# Side-chain changes in a nanobody designed against cobyric acid synthase

The target is the GATase cobBQ-type domain of cobyric acid synthase from *Saccharophagus degradans*.

Target sequence: HLKIRVPVWQRISNHTDFDPLRLHPQVDFAFVGPGQSLEGADLIILPGTKNTIADLNFMRSQGWDTQLAKHLRYGGKVLGICGGLQMLGTALHDPHGIESPASSVNGLGYLDFETTFTQHKTLLNLQGELHINDKPVAISGYEIHAGLSTGPAFQRPIIYCEGQPEGCRSADDQIIATYWHGLFSQPSA

Starting nanobody, numbered sequentially along the chain: QLQLVESGGGLVQAGGSMRLSCAASRNTDGMIVGWHRQAPGKQRELVAKILMWVTNYADSVKGRFTISRDNTKNTVYLQMNSLKVEDTAVYYCAASELRTPRTYWGQGTQVTVSS

This is the structural model for those sequences.
Amino acid sequence: HLKIRVPVWQRISNHTDFDPLRLHPQVDFAFVGPGQSLEGADLIILPGTKNTIADLNFMRSQGWDTQLAKHLRYGGKVLGICGGLQMLGTALHDPHGIESPASSVNGLGYLDFETTFTQHKTLLNLQGELHINDKPVAISGYEIHAGLSTGPAFQRPIIYCEGQPEGCRSADDQIIATYWHGLFSQPSA
Amino acid sequence: QLQLVESGGGLVQAGGSMRLSCAASRNTDGMIVGWHRQAPGKQRELVAKILMWVTNYADSVKGRFTISRDNTKNTVYLQMNSLKVEDTAVYYCAASELRTPRTYWGQGTQVTVSS
Repeated sequence: HLKIRVPVWQRISNHTDFDPLRLHPQVDFAFVGPGQSLEGADLIILPGTKNTIADLNFMRSQGWDTQLAKHLRYGGKVLGICGGLQMLGTALHDPHGIESPASSVNGLGYLDFETTFTQHKTLLNLQGELHINDKPVAISGYEIHAGLSTGPAFQRPIIYCEGQPEGCRSADDQIIATYWHGLFSQPSA
Repeated sequence: QLQLVESGGGLVQAGGSMRLSCAASRNTDGMIVGWHRQAPGKQRELVAKILMWVTNYADSVKGRFTISRDNTKNTVYLQMNSLKVEDTAVYYCAASELRTPRTYWGQGTQVTVSS
């Protein structure tokens, strides 16, 4: 069984997008709640959140940051989605108090980018190509977020939409991250 | 309808290497593709699985076998290194779609490891 674990944030968003994985008989899928462990996974998915800074603090309070580091050392894979992408960067800046009183916090530091929360939201249904293997695969999804992520990590994008790059991957290919939701909800071609 | 054809099996000496191929009739990147094996008198067991870039291995093969894919050829590979006599089996490729849990199987390829 492929072991997939998704930590449950207090402000988690779009968790039903994982139903194709959760219901698949060859996938050992679990949402991981407070006091439970992320250990032993093949893939950890950091899902979206309505308050990234608060849920990053929550993640750290559960020791899940340490478990994520161990998972990566043992060759495990990570997918960050939207707020989960934002957590994987080096810093999060909320100068206008969009998610909480104005603050800046260190991210998990796995991807070389910073995120600044903005007052503008993006809401789009999207079609594009996923570039994580040697041949692109057609995908669709949707994007809902408030924030701008910038940094050298985006020189290694994972999605192209009308020629425009999106997302990023780590140098060792263990981590991929995107703002797109709904990647697993697509019908098989 | 998905057709899977295994190749690359045969006879190899213990300590040797071999690469199995599973050619699919269409792209399998959105599927869970795996290798299973069945030795004489034994139950079929999982060897390795891949979904996108995420892999999983049976404990008995970790560190020796590597599953990979080449989407330009619609092919999933099993690289087998440091082969042991205990790895002797018929190896089967299997693929399963995420939304419809139907499993497609190949016909198998024999791997024989001699001392």

All structures and all shifts in binding described here come from computation, not experiment.

## 1. S96Q

The CDR3 change S96Q comes out far behind the starting design in the prediction. Binder Ser96 forms a hydrogen bond with target His24, whereas Gln96 rests against target His24 and Gln26 without that bond. The longer side chain probably cannot place its polar group where the short hydroxyl sits. Binder Ile32 and Met52 also lose their packing on target Leu2 and Ile132, respectively. The starting design remains the parent sequence.

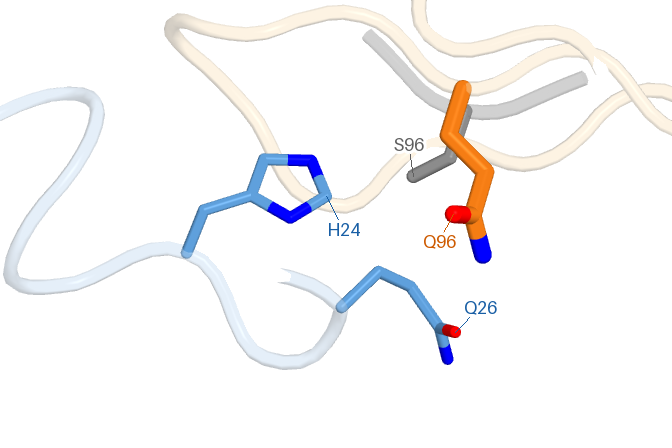
S96Q beside target His24 and Gln26, with the old side chain in gray, the new one in orange and target residues in blue. Each close-up shows one of several predicted models, with close polar atoms joined by dashes; the discussion ignores those that don't recur across predictions.

## 2. N27M

N27M, in CDR1, gives a predicted gain and becomes the parent sequence. Binder Asn27 only grazes target Val137, and Met27 has no persistent partner, so direct contacts do not explain the result. The effect may be indirect, since hydrogen bonds appear between the binder's Met52 backbone and target Asn133, and between binder Thr72 and target Asp134.

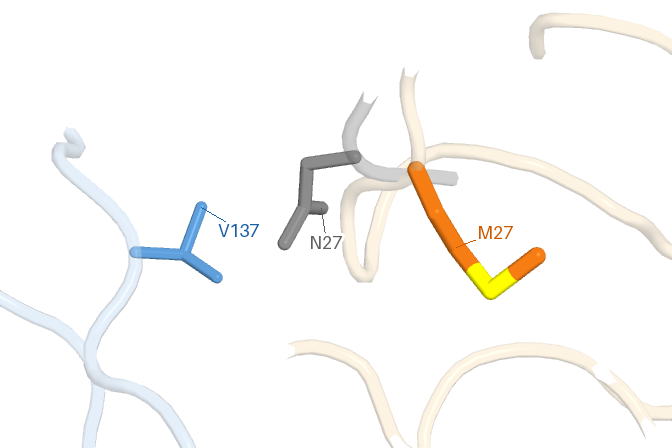
N27M shown with target Val137.

## 3. D29L+R99E+P101L

The mutant D29L+R99E+P101L shows a predicted loss and is set aside. In CDR1, Asp29 hydrogen-bonds to target Asn133 and lies against Val137. Leucine cannot make that bond and touches target Leu130 instead. In CDR3, position 99 exchanges target Gln186 and Pro187 for Ala189, while Leu101 adds target His24 to the existing Pro25 contact.

The binder's Met52 backbone also loses its bond to Asn133. Weaker polar pairing with this target loop is a plausible cause, although the three changes are not separated here.

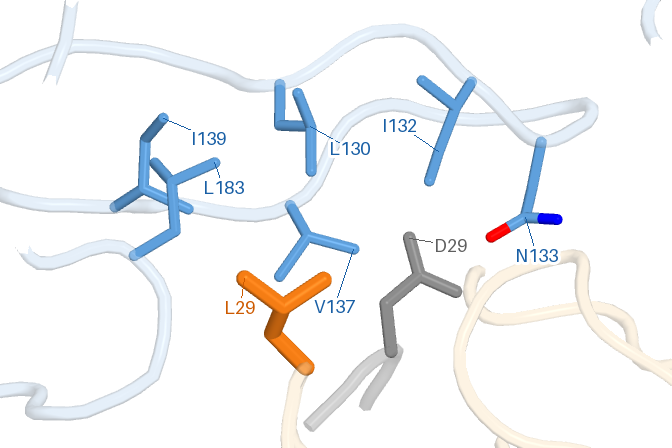
D29L among target Leu130, Ile132, Asn133, Val137, Ile139 and Leu183.

## 4. T103H

With T103H in CDR3, the prediction is essentially level, and the parent sequence stands. Both threonine and histidine hydrogen-bond to target Gln26. The imidazole ring also leans on that residue, but the added surface brings no evident benefit.

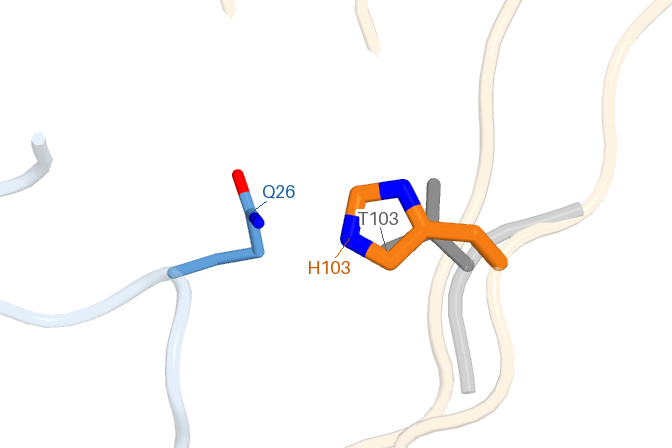
T103H next to target Gln26.

## 5. K49Y

A large predicted loss follows the CDR2 change K49Y, which is not kept. Binder Lys49 lies against target Leu2 and hydrogen-bonds to Gln26. Tyr49 retains a bond to Gln26 but contacts target His1 in place of Leu2, and binder Asn56 loses its Leu2 contact too. A rigid aromatic ring may be too bulky beside the target's N-terminus, where a flexible lysine can adapt.

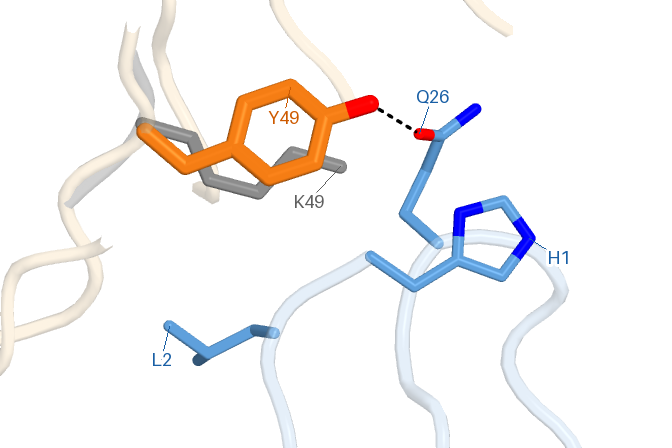
K49Y with target His1, Leu2 and Gln26.

## 6. N56Q

N56Q, also in CDR2, falls behind the parent sequence in the prediction and is dropped. Like asparagine, Gln56 touches target Leu2 and hydrogen-bonds to Asp42, and its extra methylene lets it bond to the target's His1 backbone as well. Binder Lys49, however, loses its hydrogen bond to target Gln26. The longer amide may gain its reach at the expense of the neighbouring geometry.

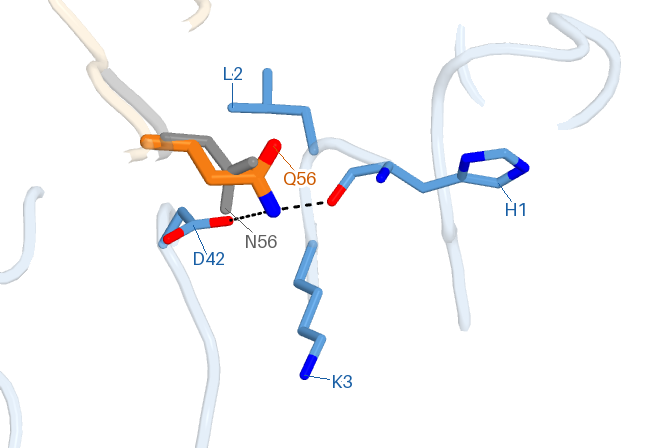
N56Q near target His1, Leu2, Lys3 and Asp42.

## 7. D29L+R99E

Together, D29L+R99E produce a predicted loss, leaving the parent sequence in place. Binder Glu99 now hydrogen-bonds to target Ser188, but Leu29 again moves to target Leu130, and target Asn133 again loses its bonds to binder positions 29 and 52. P101L is therefore not needed for the loss seen in mutant 3. Either the removal of Asp29 or the charge reversal at position 99 could be responsible.

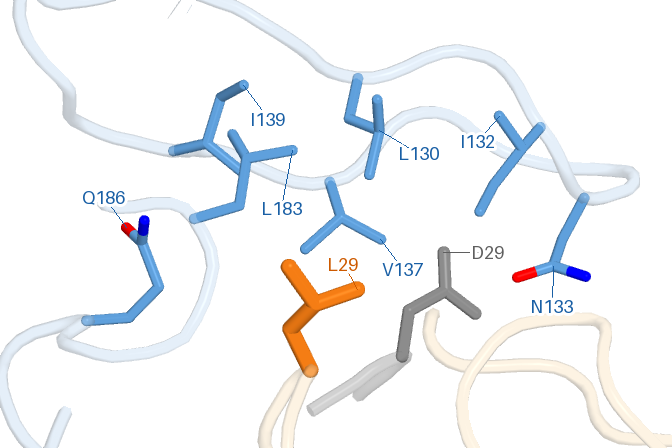
D29L with target Leu130, Ile132, Asn133, Val137, Ile139, Leu183 and Gln186.

## 8. N56S

N56S comes out slightly ahead in the prediction and is carried forward. Binder Ser56 preserves the hydrogen bond and packing with target Asp42 while giving up contact with Leu2. Elsewhere, binder Thr28 meets target Ser188, and binder Thr103 loses its bond to target Gln26. These exchanges do not clearly explain the small gain, but a short polar side chain appears sufficient for Asp42.

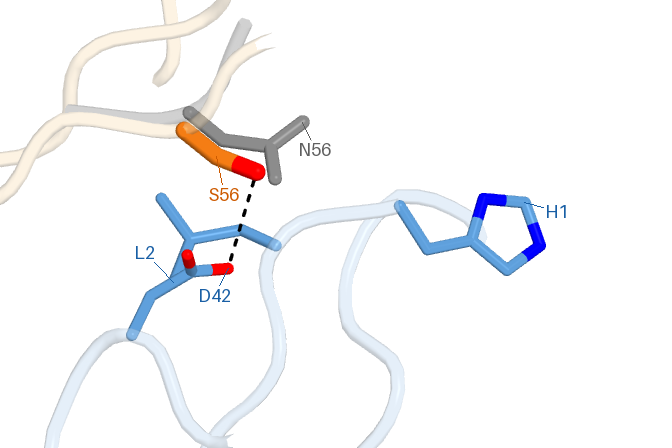
N56S beside target His1, Leu2 and Asp42.

## 9. W53Y+T55Y+L98T

For W53Y+T55Y+L98T, the predicted loss is large and the mutant is discarded. The model cannot place this binder reliably, so only the old contacts are informative. In CDR2, Trp53 nestles among target Leu43, Lys77, Val78, Ile132 and Ile176 and hydrogen-bonds to the Asp173 backbone. Binder Thr55 hardly reaches the target, while Leu98 in CDR3 rests on target Leu21.

Tyrosine may fill the tryptophan site poorly, and threonine offers less nonpolar surface than leucine, but the loss cannot be assigned to one change.

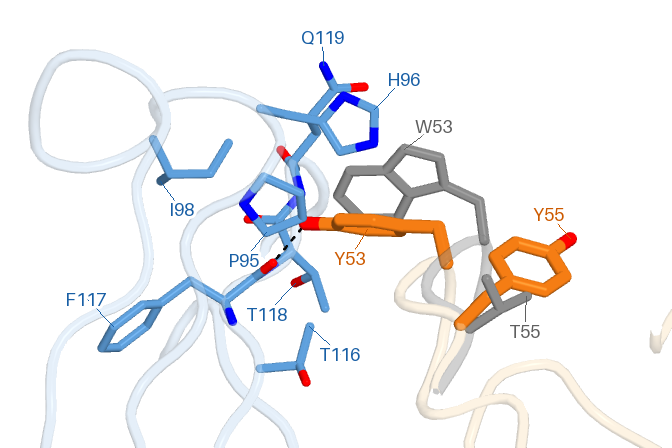
W53Y and T55Y, with the old binder superposed on the new pose, near target Pro95, His96, Ile98, Thr116, Phe117, Thr118 and Gln119.

## 10. K49A+T55Y

The CDR2 pair K49A+T55Y comes out ahead in the prediction, giving a new parent sequence. Ala49 gives up the lysine's hydrogen bonds to target Gln26 and makes no lasting contact. Tyr55, like threonine, only skims target Asp42 and Lys77.

The new interactions lie elsewhere: binder His36 bonds to Gln26, and binder Trp53 to the backbone of target Gln174. A smaller residue at position 49 may let the surfaces settle together, which would fit the result for K49Y, although neither change is tested alone.

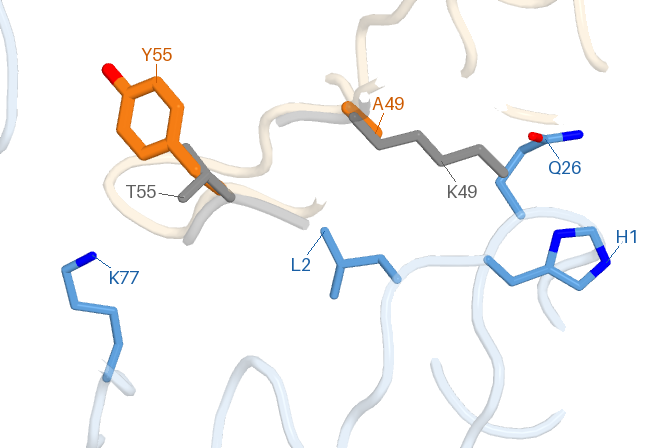
K49A and T55Y with target His1, Leu2, Gln26 and Lys77.

## 11. S56N+P101R

S56N+P101R makes no appreciable difference to the prediction and is not adopted. Binder Asn56 keeps serine's hydrogen bond to target Asp42 and adds packing against it. In CDR3, Arg101 extends beyond target Pro25 to Leu23 and His24. Hydrogen bonds are both made and broken elsewhere, and the broader contact yields no net advantage.

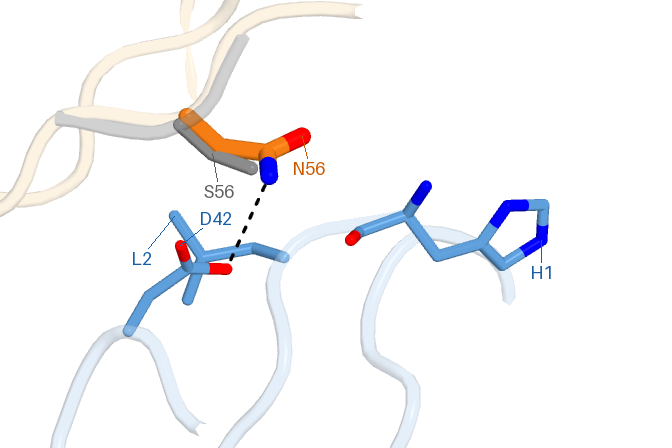
S56N alongside target His1, Leu2 and Asp42.

## 12. Y55D

The prediction for Y55D is about even with the parent sequence, which keeps Tyr55. Binder Asp55 replaces a marginal contact with a salt bridge to target Lys77. Such a pair may be worth little at an interface edge, where water competes for both charges. The recently gained hydrogen bonds of binder His36 and Trp53 also disappear.

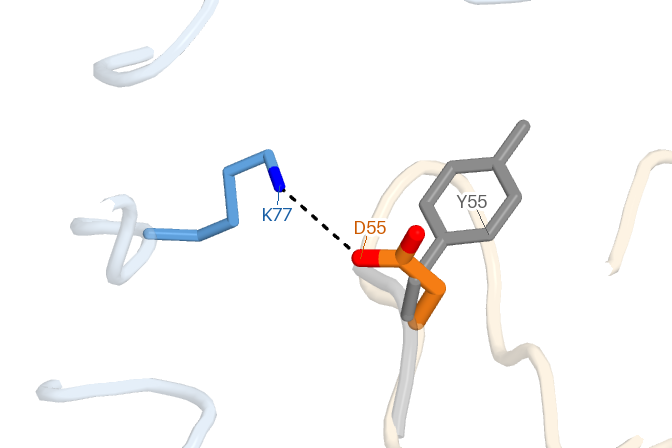
Y55D and target Lys77.

## 13. G30F+Y55D+S56N

G30F+Y55D+S56N brings a predicted gain, and all three changes enter the parent sequence. In CDR1, Gly30 scarcely reaches target Val137, whereas Phe30 lies against target Leu130, Val137, Ile139 and Gln186. Binder Asp55 makes only glancing contacts, and Asn56 maintains the hydrogen bond to target Asp42.

Covering a largely aliphatic patch with a phenyl ring is a plausible source of the gain, particularly as the other two changes appeared in neutral mutants. G30F is not tested alone, however, so the gain belongs to the combination.

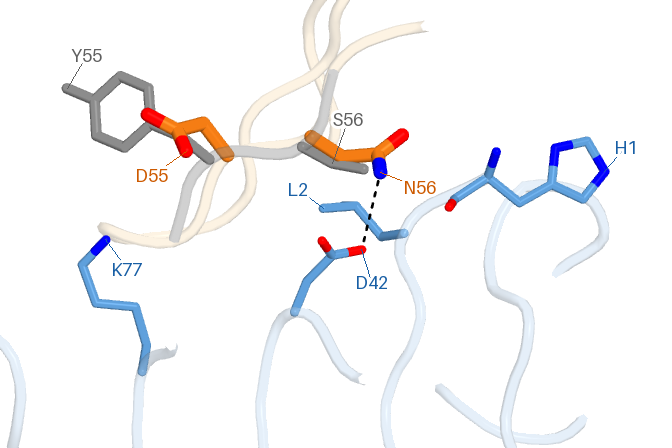
S56N and Y55D near target His1, Leu2, Asp42 and Lys77.

## 14. D55T

Restoring the original residue with D55T leaves predicted binding about where it was, and Asp55 stays. Both side chains merely brush target Leu2 and Asp42. Together with the neutral Y55D, this suggests that binder position 55 is peripheral and tolerates quite different sizes and charges.

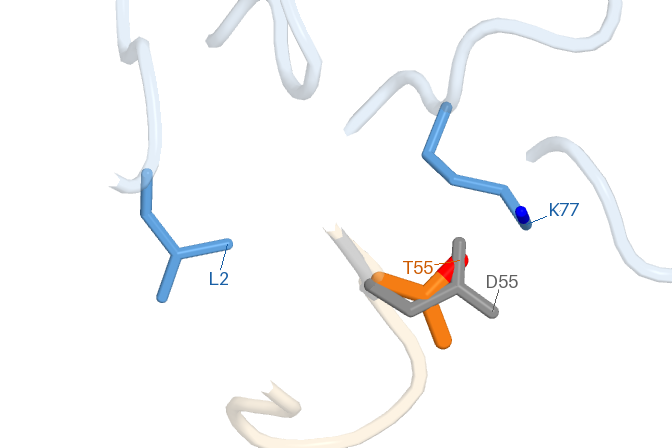
D55T shown with target Leu2 and Lys77.

## 15. P101F

P101F yields neither a clear predicted gain nor a loss, so the parent sequence is retained. Binder Pro101 touches target His24 and Pro25, and phenylalanine extends this to Pro20 and Leu23. Nearby, binder Arg99 trades its bond to the target's Ser185 backbone for one to Ser188. As in the mutant carrying Arg101, covering more of this surface seems to add little.

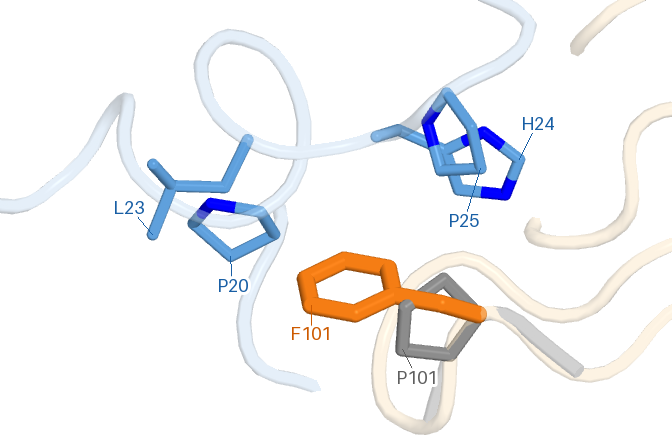
P101F beside target Pro20, Leu23, His24 and Pro25.

## 16. W53Q+T103Q

The prediction puts W53Q+T103Q far behind, and neither change is kept. Binder Trp53 packs against target Leu43, Lys77, Val78, Leu79 and Ile176. Gln53 replaces this with hydrogen bonds to target Lys77, Asn133, Arg169 and the Ile132 backbone. In CDR3, Gln103 fails to keep threonine's bond to target Gln26.

The new polar contacts probably cannot compensate for removing a large ring from a hydrophobic site, though the change at position 103 may contribute too.

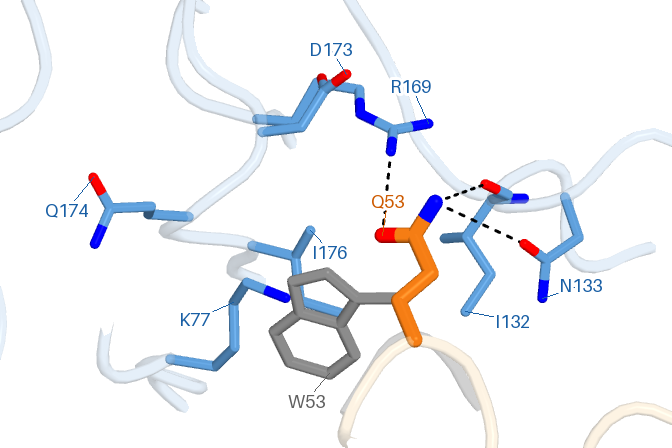
W53Q among target Lys77, Ile132, Asn133, Arg169, Asp173, Gln174 and Ile176.

## 17. M52I+N56S

M52I+N56S roughly ties with the parent sequence in the prediction and does not replace it. Binder Ile52 reproduces methionine's packing on target Ile132 and its backbone bond to Asn133. Ser56 likewise preserves the contacts with target Leu2 and Asp42. Both changes conserve the local chemistry, and the slight advantage of serine in mutant 8 is not apparent in this setting.

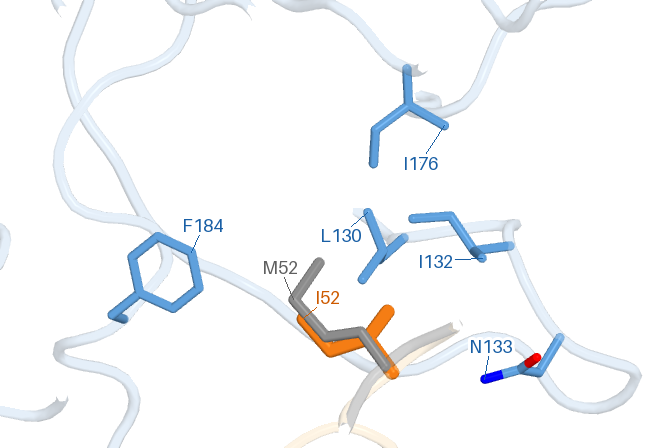
M52I with target Leu130, Ile132, Asn133, Ile176 and Phe184.

## 18. V54D

V54D, in CDR2, causes a large predicted loss and is rejected. Binder Val54 sits against target Asp42, Leu43 and Lys77, while the mutant has no dependable modelled position on the target. Aspartate would put a negative charge beside Asp42 and against nonpolar Leu43. Repulsion and the cost of shedding water probably outweigh any attraction to Lys77.

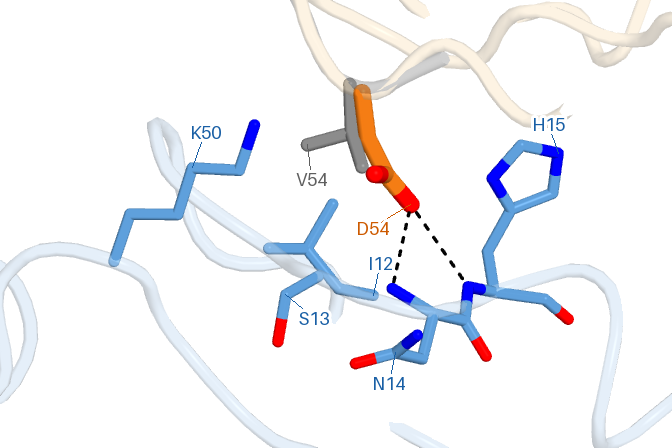
V54D, with the old binder superposed on the new pose, near target Ile12, Ser13, Asn14, His15 and Lys50.

## The resulting design and the target's preferences

The best design is mutant 13, which comes out far ahead of the starting nanobody in the prediction and has a confidently modelled interface. It carries N27M+G30F+K49A+T55D, with position 56 back at its original asparagine.

Final sequence: QLQLVESGGGLVQAGGSMRLSCAASRMTDFMIVGWHRQAPGKQRELVAAILMWVDNYADSVKGRFTISRDNTKNTVYLQMNSLKVEDTAVYYCAASELRTPRTYWGQGTQVTVSS

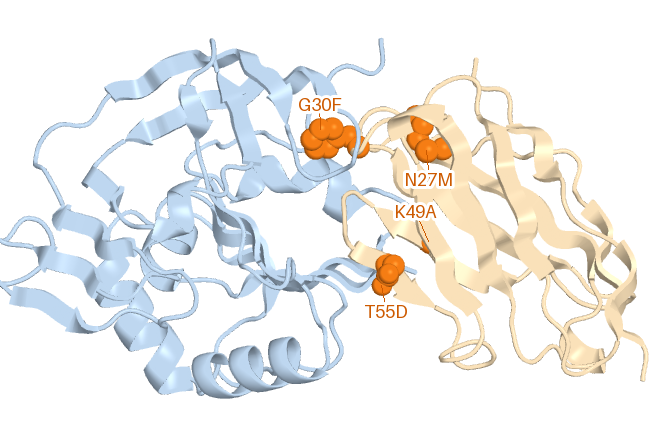
The whole final complex, with the target in pale blue, the binder in pale orange and side chains that differ from the start as orange spheres.

The predictions favor a hydrophobic core in CDR2, with Trp53 in the site lined by target Leu43, Val78, Leu79 and Ile176, and a small nonpolar Val54 beside it. Binder Ile32 and Leu51 cover target Leu2, and either methionine or isoleucine at position 52 suits target Ile132. The best design extends this nonpolar contact through Phe30 on target Leu130, Val137 and Ile139, and through Leu98 on target Leu21 and Phe184.

Around these residues, the predictions favor short polar side chains: binder Ser96 for target His24, asparagine or serine at 56 for target Asp42, and probably Asp29 for target Asn133. Threonine and histidine at 103 serve target Gln26 about equally well. Binder Met27 and Ala49 accompany predicted gains without steady contacts of their own, while positions 55 and 101 accept varied side chains with little effect.

The changes to avoid, on these predictions, are a negative charge at binder position 54, a bulky ring at 49 and lengthening to glutamine at 56 or 96. Combinations that replace Trp53, or that pair D29L with R99E, are also disfavored.